The target was ADP-ribose 1''-phosphate phosphatase from Dikarya.

Target sequence: MIKYIKGDLFTHTPSSRSAISIFAHACNCRGSWGGGIATVFYRKFPSAYKIYADYCSTHADDPSKLLGTTLLIPSSSSDPGNENGQKIVYVACLFTSDFYGKKKLTPGDIAANTDLSMKDLDTQLESLKEEKEIESTDQGEVVVNMPKINAGLFAVPWEITEDVLNKFNNLHINVYVVD

Starting minibinder sequence: MSDKLTKEEEKKLKKFVKEVAKELGYTEKEEKKGYAALKKRQEVYKKRGRTSIPSKASIMIQMRAIILASR

Folding the sequences together gives this model.
């Protein structure tokens, strides 16, 4: 189920503060959070950025091998986005596009990578839920919080991404919109 | 499923995980958890046509994320 929330993603707080919150965003495979909402992720979760950037650098020979996968990163309790350790945020880096400039993936390619990376996330969350308290609905759906992914610099019409996300019935997806 | 890791792939993955665990000071329990998670992950990726075990450097980063999540 997709729920649209008008507000700032980074203020999201689960009803149980001991529960892990999942903050997801679409990432390139080149280690850059230099544009769009990714700059806010960089400021709020610098420890997660370092792990993401290091991970991308280990695939510099062929960044496209990251496409359709998800890196799920526990952020440091000292990261600004965790509000002095009062929140527990895991950043889910969805690798949906691998390129800047001349070699652009099509919206269809990015949608396929979104589907695969969300499936990878769903599998990782199933495993994590067995060991940790993750923010979940009363029906047991794991909550995933995100912006309108792929709609910024990757320039994919939101309707395409929304159709992909609607297939994940085990998840409660909060899409934060600023306006 | 035909996309399970071969004995050689498992050996290589286990070797890298063991080396990473030693370098990062992980316990035996953490090493085993990291191996199990990475094996499951690599089998999923193999089903999608990815045919090689990642570099030790990549495994190190993935292990850091997995072990942080476990503690």
């Amino acid at each position: 189920m997709i729920k649209y929330i008008k507000g700032d993603l980074f203020t999201h707080t689960p009803s149980s503060r001991s529960a892990i919150s999942i903050f997801a965003h679409a990432c390139n495979c080149r280690g850059s959070w230099g544009g769009g909402i990714a700059t806010v992720f960089y400021r709020k979760f610098p420890s997660a950025y370092k792990i993401y950037a290091d991970y991308c650098s280990t695939h510099a020979d062929d960044p496209s091998k990251l496409l359709g996968t998800t890196l799920l990163i526990p952020s440091s309790s000292s990261d600004p986005g965790n509000e002095n350790g009062q929140k527990i945020v895991y950043v889910a880096c969805l690798f949906t596009s691998d390129f800047y400039g001349k070699k652009k993936l099509t919206p269809g390619d990015i949608a396929a990578n979104t589907d695969l990376s969300m499936k990878d996330l769903d599998t990782q969350l199933e495993s994590l839920k067995e060991e940790k308290e993750i923010e979940s609905t009363d029906q047991g759906e794991v909550v995933v919080n995100m912006p309108k992914i792929n709609a910024g610099l990757f320039a994919v019409p939101w309707e395409i991404t929304e159709d992909v996300l609607n297939k994940f019935n085990n998840l409660h997806i909060n899409v934060y919109v600023v306006d | 499923m035909s996309d399970k890791l071969t004995k050689e792939e498992e050996k290589k993955l286990k070797k890298f995980v063991k080396e990473v665990a030693k370098e990062l000071g992980y316990t035996e329990k953490e090493e085993k958890k990291g191996y199990a998670a990475l094996k499951k992950r690599q089998e999923v990726y193999k089903k999608r046509g990815r045919t090689s075990i990642p570099s030790k450097a990549s495994i190190m980063i993935q292990m850091r994320a997995i072990i942080l999540a476990s503690r």

All structures and binding outcomes described here were computed, and none was measured.

## Trial 1: Lys40Arg

After Lys40Arg, the predicted interface was far less stable than in the starting design. Lys40, in the binder's second helix, had formed a hydrogen bond with the target's Ser127. With arginine there, the binder could not be placed reliably. The positive charge was preserved, so charge alone was apparently not enough at this position. The starting design stayed in place.

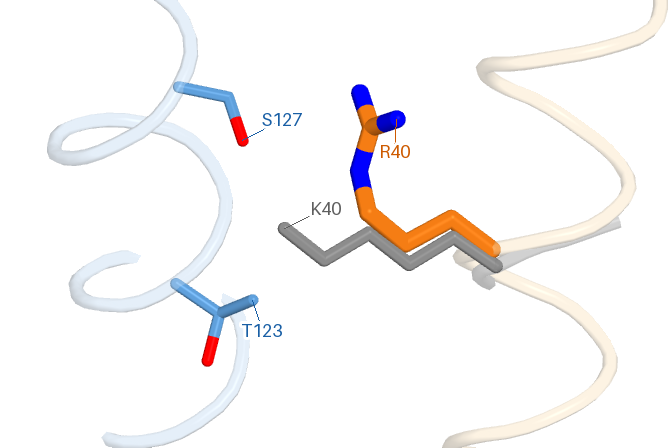
Lys40Arg, with the old side chain in gray, the new one in orange and the target's Thr123 and Ser127 in blue. Each close-up shows one of several predicted models, with close polar atoms joined by dashes; the text goes by what most predictions agree on, which may be fewer bonds.

## Trial 2: Ala57Gly

The computed effect of Ala57Gly on binding was an improvement over the starting design. Ala57, in the binder's third helix, had rested against the target's Thr58, which glycine only grazed. Next door, the binder's Ser58 gained a hydrogen bond to the target's His59. Removing the methyl group may have let the helix settle into a position that allowed this bond. Ala57Gly was carried forward.

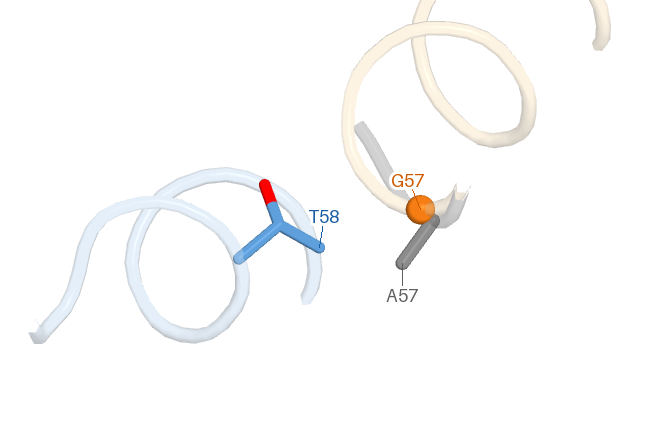
Ala57Gly beside the target's Thr58.

## Trial 3: Arg41Phe

In the Arg41Phe variant, predicted recognition of the target was much poorer than in the best design so far. Arg41 had reached from the binder's second helix to hydrogen-bond with the target's Gln124. A phenyl ring cannot replace that bond, which may have contributed, but the variant's modelled position was too uncertain to reveal any new contacts. Arginine was kept.

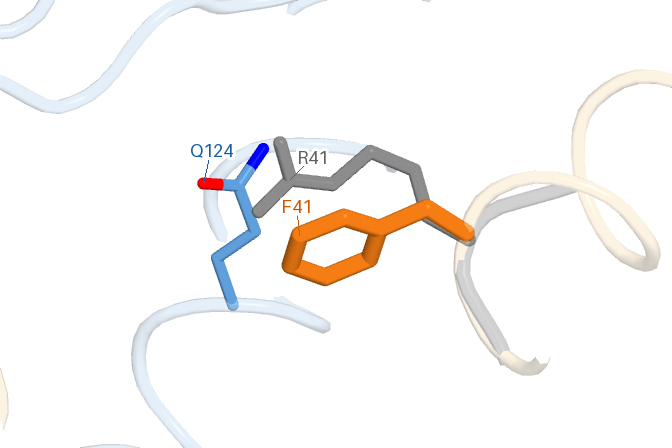
Arg41Phe laid onto the earlier design's pose, near the target's Gln124.

## Trial 4: Ser70Asp

Next to the best design so far, the Ser70Asp variant was predicted to bind far worse. Ser70, at the end of the binder's third helix, had only brushed the target's Lys132. Aspartate put a negative charge close to the target's Glu131, and repulsion between them was a likely cause. The binder also lost the hydrogen bond from its Ser58 to the target's His59, although its Ala69 gained a backbone hydrogen bond to Lys132. The substitution was dropped.

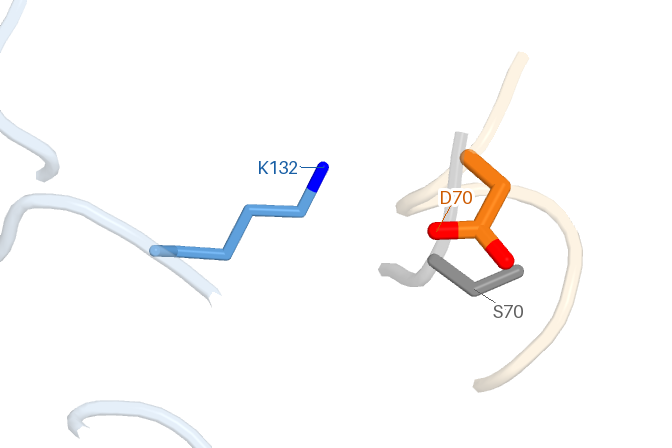
Ser70Asp next to the target's Lys132.

## Trial 5: Gly57His + Ser58His

Gly57His + Ser58His was strongly unfavorable for modelled binding, relative to the best design so far. In the binder's third helix, Gly57 had lightly touched the target's Thr58, and Ser58 had hydrogen-bonded to its His59. No dependable arrangement emerged for the variant. Two rings may have crowded a spot suited to small residues, but this trial could not separate their effects. Neither was kept.

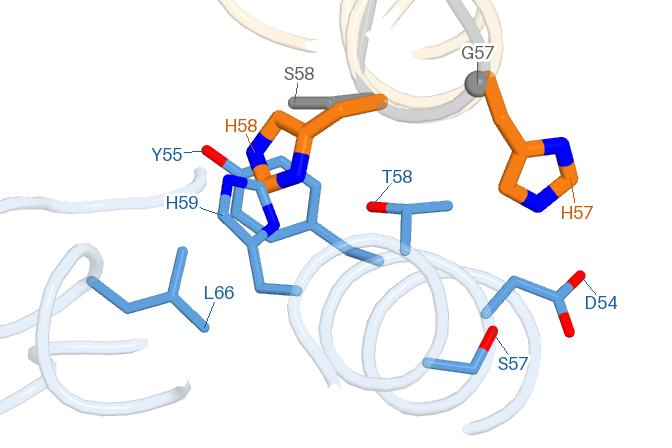
Gly57His + Ser58His laid onto the earlier design's pose, with target residues including Tyr55, Thr58 and His59.

## Trial 6: Ile61Ser

In the modelled complex, the Ile61Ser variant bound much less favorably than the best design so far. Ile61, in the binder's third helix, had packed against the target's Asp54 and Tyr55, whereas serine reached only Tyr55. A small polar side chain buries less surface than a branched hydrocarbon, so it probably left this patch poorly filled. Isoleucine stayed.

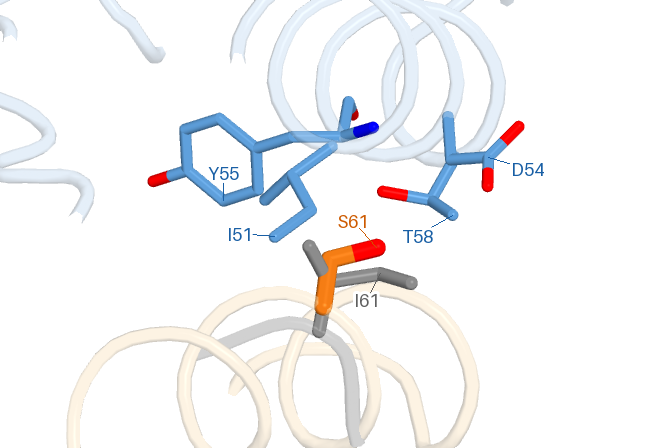
Ile61Ser among the target's Ile51, Asp54, Tyr55 and Thr58.

## Trial 7: Leu68Tyr + Ser70Trp

With Leu68Tyr + Ser70Trp, the interface was expected to be far less stable than in the best design so far. Near the end of the binder's third helix, Leu68 had leaned on the target's Pro74, while Ser70 had made slight contact with its Lys132. How the variant sat on the target was unclear. The added aromatic bulk may have been hard to accommodate, though neither substitution could be blamed alone. Both were discarded.

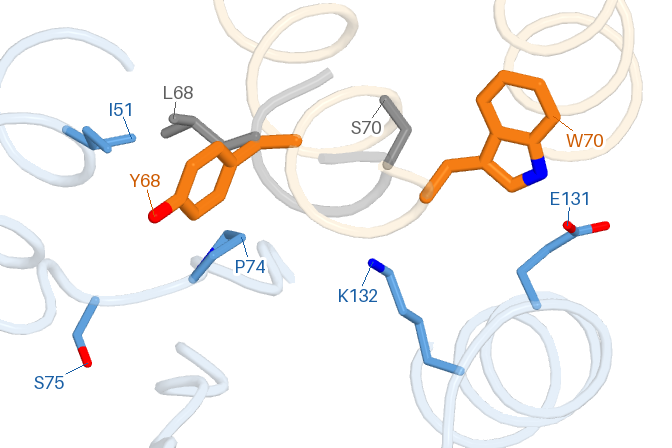
Leu68Tyr + Ser70Trp with the target's Ile51, Pro74, Ser75, Glu131 and Lys132.

## Trial 8: Arg50Met

Judged against the best design so far, Arg50Met reduced predicted binding. From the loop between the binder's second and third helices, Arg50 had hydrogen-bonded to the target's backbone at Lys65 and Leu67. Methionine merely skimmed those residues and the target's Thr69. It has a long side chain but no hydrogen-bond donor to offer backbone carbonyls, which probably explained the loss. Arg50 was retained.

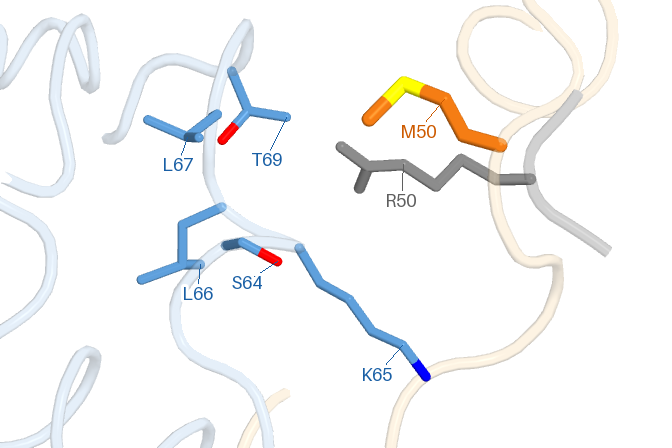
Arg50Met alongside the target's Ser64, Lys65, Leu66, Leu67 and Thr69.

## Trial 9: Ser58Asn

Ser58Asn made modelled recognition of the target far poorer than in the best design so far. Ser58, in the binder's third helix, had supplied the hydrogen bond to the target's His59, and the variant gave no trustworthy placement. Asparagine can form hydrogen bonds too, but like the histidine tried earlier it is larger than serine. The site may have had room only for a short polar group. Serine stayed.

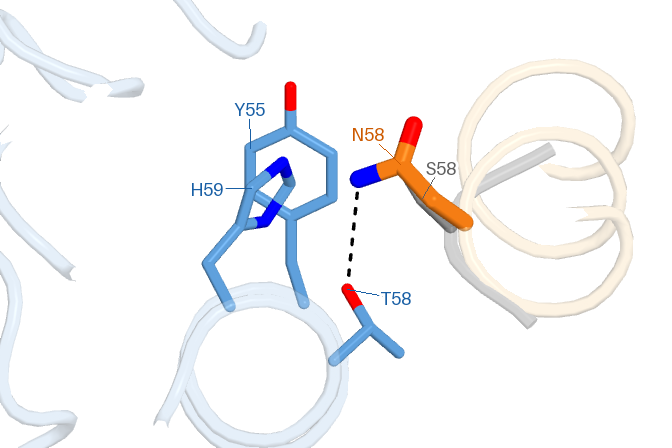
Ser58Asn near the target's Tyr55, Thr58 and His59.

## Trial 10: Ala65Val

Compared with the best design so far, the Ala65Val variant was predicted to bind better. Ala65, in the binder's third helix, had scarcely reached the target's Leu72 and Pro74. Valine nestled against the target's Ile51, Ile73 and Pro74, a nonpolar patch well suited to its extra methyl groups.

Elsewhere, the binder's Arg41 lost its hydrogen bond to the target's Gln124, and the binder's Arg64 lost its salt bridge to the target's Asp54. The added packing apparently outweighed both losses, and Ala65Val joined Ala57Gly in the best design so far.

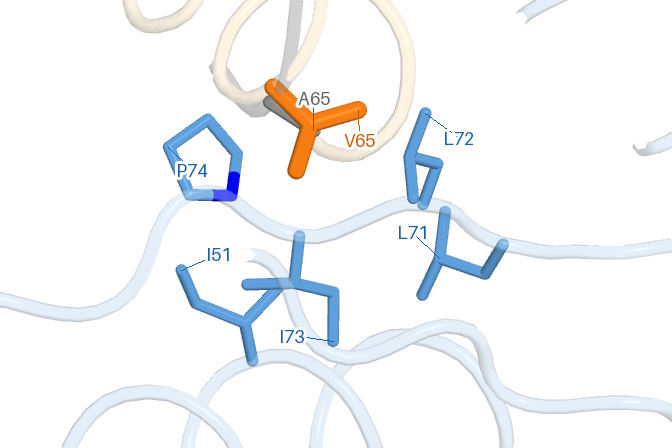
Ala65Val with the target's Ile51, Leu71, Leu72, Ile73 and Pro74.

## Trial 11: Arg50Lys

Arg50Lys had essentially no effect on computed binding relative to the best design so far. In the binder's loop, lysine hydrogen-bonded to the target's backbone at Lys65 and Leu67, just as arginine had. Together with the methionine result, this suggested that a long, positively charged donor mattered more than arginine's particular shape. With no gain from the swap, Arg50 remained.

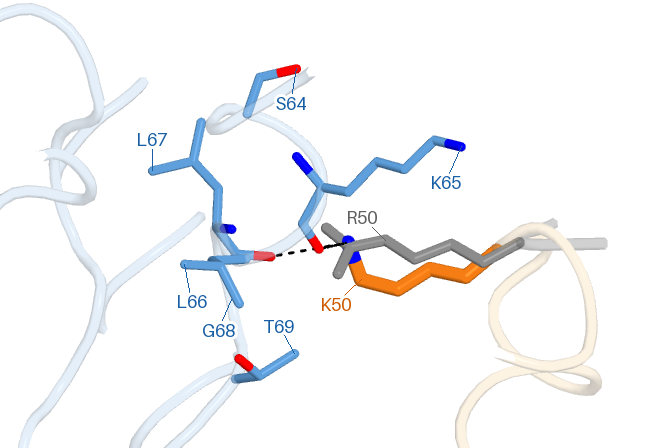
Arg50Lys beside the target's stretch from Ser64 to Thr69.

## Trial 12: Arg41Gln

In the computed complex, the Arg41Gln variant bound far less favorably than the best design so far. By this point Arg41, in the binder's second helix, made only glancing contact with the target's Gln124. Glutamine touched the target's Asp120 and Gln124 just as lightly, and the binder's Arg64 regained its salt bridge with the target's Asp54. These contacts did not explain so large a drop. Arginine was again kept.

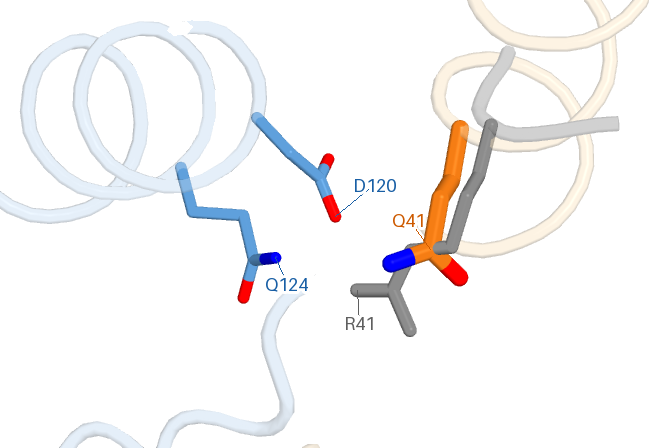
Arg41Gln near the target's Asp120 and Gln124.

## Trial 13: Lys33Arg + Leu68Asp

The modelled interface after Lys33Arg + Leu68Asp was much less stable than that of the best design so far. Lys33, in the binder's second helix, had formed a salt bridge with the target's Glu131, which arginine hardly contacted. In the third helix, Leu68 had covered the target's Pro74, while aspartate found no consistent partner.

The binder's Val65 also lost its packing against the target's Ile73, and the binder's Arg71 lost a backbone hydrogen bond to the target's Lys132. Ala69 of the binder picked up a backbone bond to Lys132 and contact with Pro74. Either the broken salt bridge or a charge facing nonpolar surface could have driven the decline. Both substitutions were dropped.

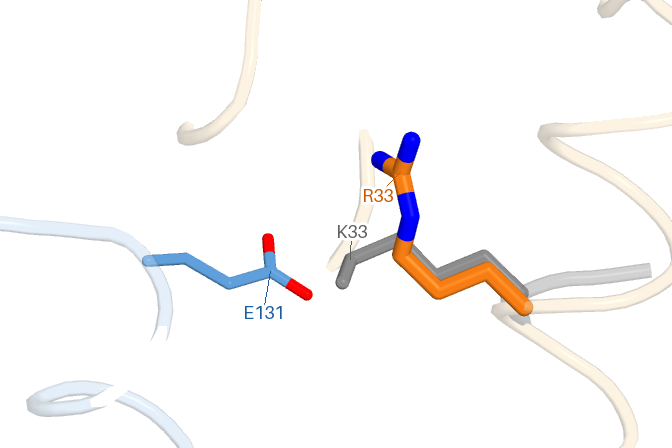
Lys33Arg next to the target's Glu131.

## Trial 14: Arg48Tyr + Ser70Gln

The predicted effect of Arg48Tyr + Ser70Gln was weaker binding than in the best design so far. Arg48, in the binder's second helix, had hydrogen-bonded to the target's backbone at Gly68 and Leu116 while lying against Leu116. Tyrosine packed against the target's Leu116 and Lys119 but made neither bond. In the binder's third helix, Gln70 exchanged serine's faint contact with the target's Lys132 for a hydrogen bond to its Glu131.

The binder's Arg64 recovered its salt bridge to the target's Asp54, while the binder's Val65 lost its packing with the target's Pro74. The missing backbone bonds were a plausible cause, but neither substitution was tested alone. Neither was carried forward.

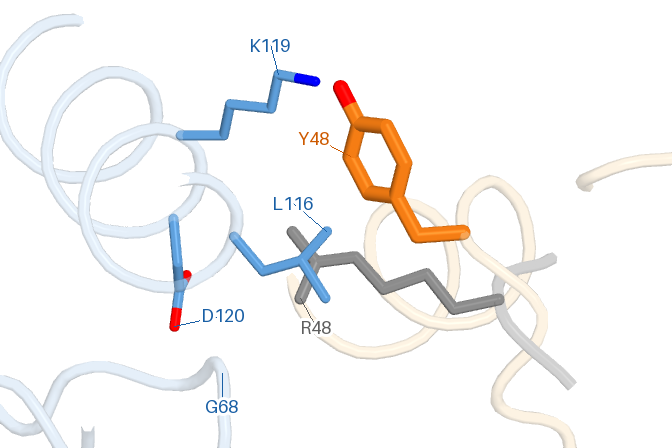
Arg48Tyr among the target's Gly68, Leu116, Lys119 and Asp120.

## Trial 15: Val44Ala + Ser55Pro

In the Val44Ala + Ser55Pro variant, predicted recognition of the target improved over the best design so far. Position 44, in the binder's second helix, had no lasting target contact as either valine or alanine. In the following loop, Ser55 had grazed the target's Thr58, and proline grazed both Thr58 and His59. So small a change in contacts did not account for the gain. Proline may have stiffened the loop, or alanine may have steadied the helix, but their contributions could not be separated. Both were carried forward.

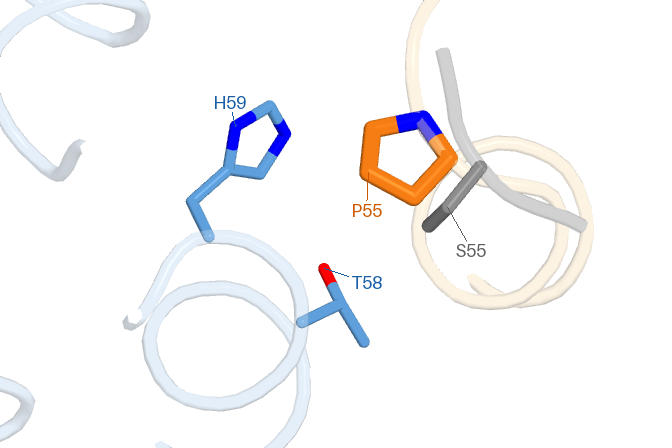
Ser55Pro beside the target's Thr58 and His59.

## Trial 16: Ile61Leu

Set beside the best design so far, the Ile61Leu variant was expected to bind worse. From the binder's third helix, leucine packed against the target's Asp54 and Tyr55 as isoleucine had, so the contacts offered no explanation. Since serine had cost more, the site plausibly favored nonpolar bulk, with isoleucine's branching giving the closer fit. Ile61 was retained.

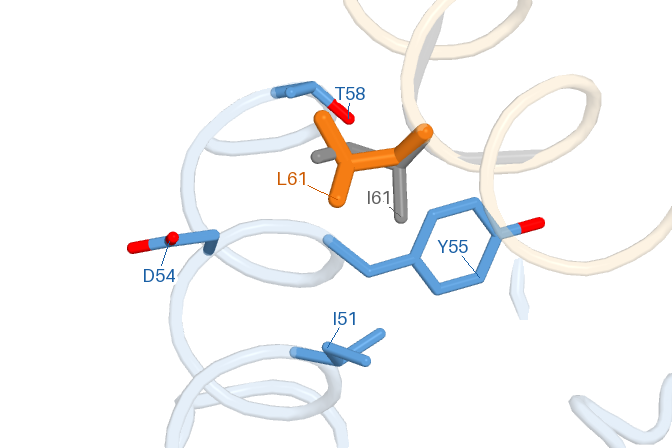
Ile61Leu with the target's Ile51, Asp54, Tyr55 and Thr58.

## What the predictions favored

The best design overall carried Val44Ala + Ser55Pro + Ala57Gly + Ala65Val. It was predicted to bind far better than the starting design, and its interface was modelled with confidence.

Final sequence: MSDKLTKEEEKKLKKFVKEVAKELGYTEKEEKKGYAALKKRQEAYKKRGRTSIPPKGSIMIQMRVIILASR

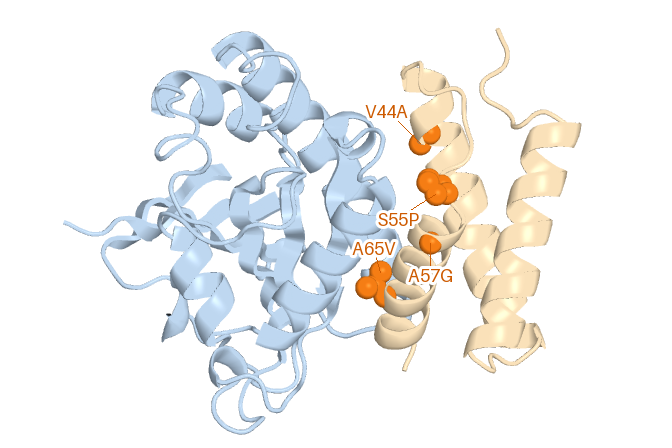
The whole final complex, with the target in pale blue, the binder in pale orange and the side chains that differ from the start as orange spheres.

Along the binder's third helix, the predictions favored closely fitting nonpolar side chains: Ile61 against the target's Asp54 and Tyr55, Val65 against its Ile51, Ile73 and Pro74, and Leu68 against Pro74. The binder's Gln62 and Ala69, never varied, added packing against the target's Tyr55 and Tyr90, respectively. Near the target's Thr58 and His59, small residues did best, with glycine at binder position 57 and a hydrogen-bonding serine at 58. The binder's Ala44 and Pro55 were favored as a pair.

In the second helix and the loop, the favored contacts were largely polar. The binder's Arg48 and Arg50 donated hydrogen bonds to the target's backbone, and lysine served about as well at 50. Its Lys33 paired with the target's Glu131, and its unvaried Tyr45 packed against the target's Thr69 and Asp120, hydrogen-bonding to the latter. The predictions also favored keeping the binder's Lys40 and Arg41, although neither was among the final design's main contacts.

The changes to avoid, by these predictions, were a negative charge at binder position 70, a side chain larger than serine at 58, a smaller or differently branched one at 61, and loss of the donor at 50. Aromatics at 48, 68 and 70, aspartate at 68 and arginine at 33 also looked unpromising, though each was tried only as part of a pair.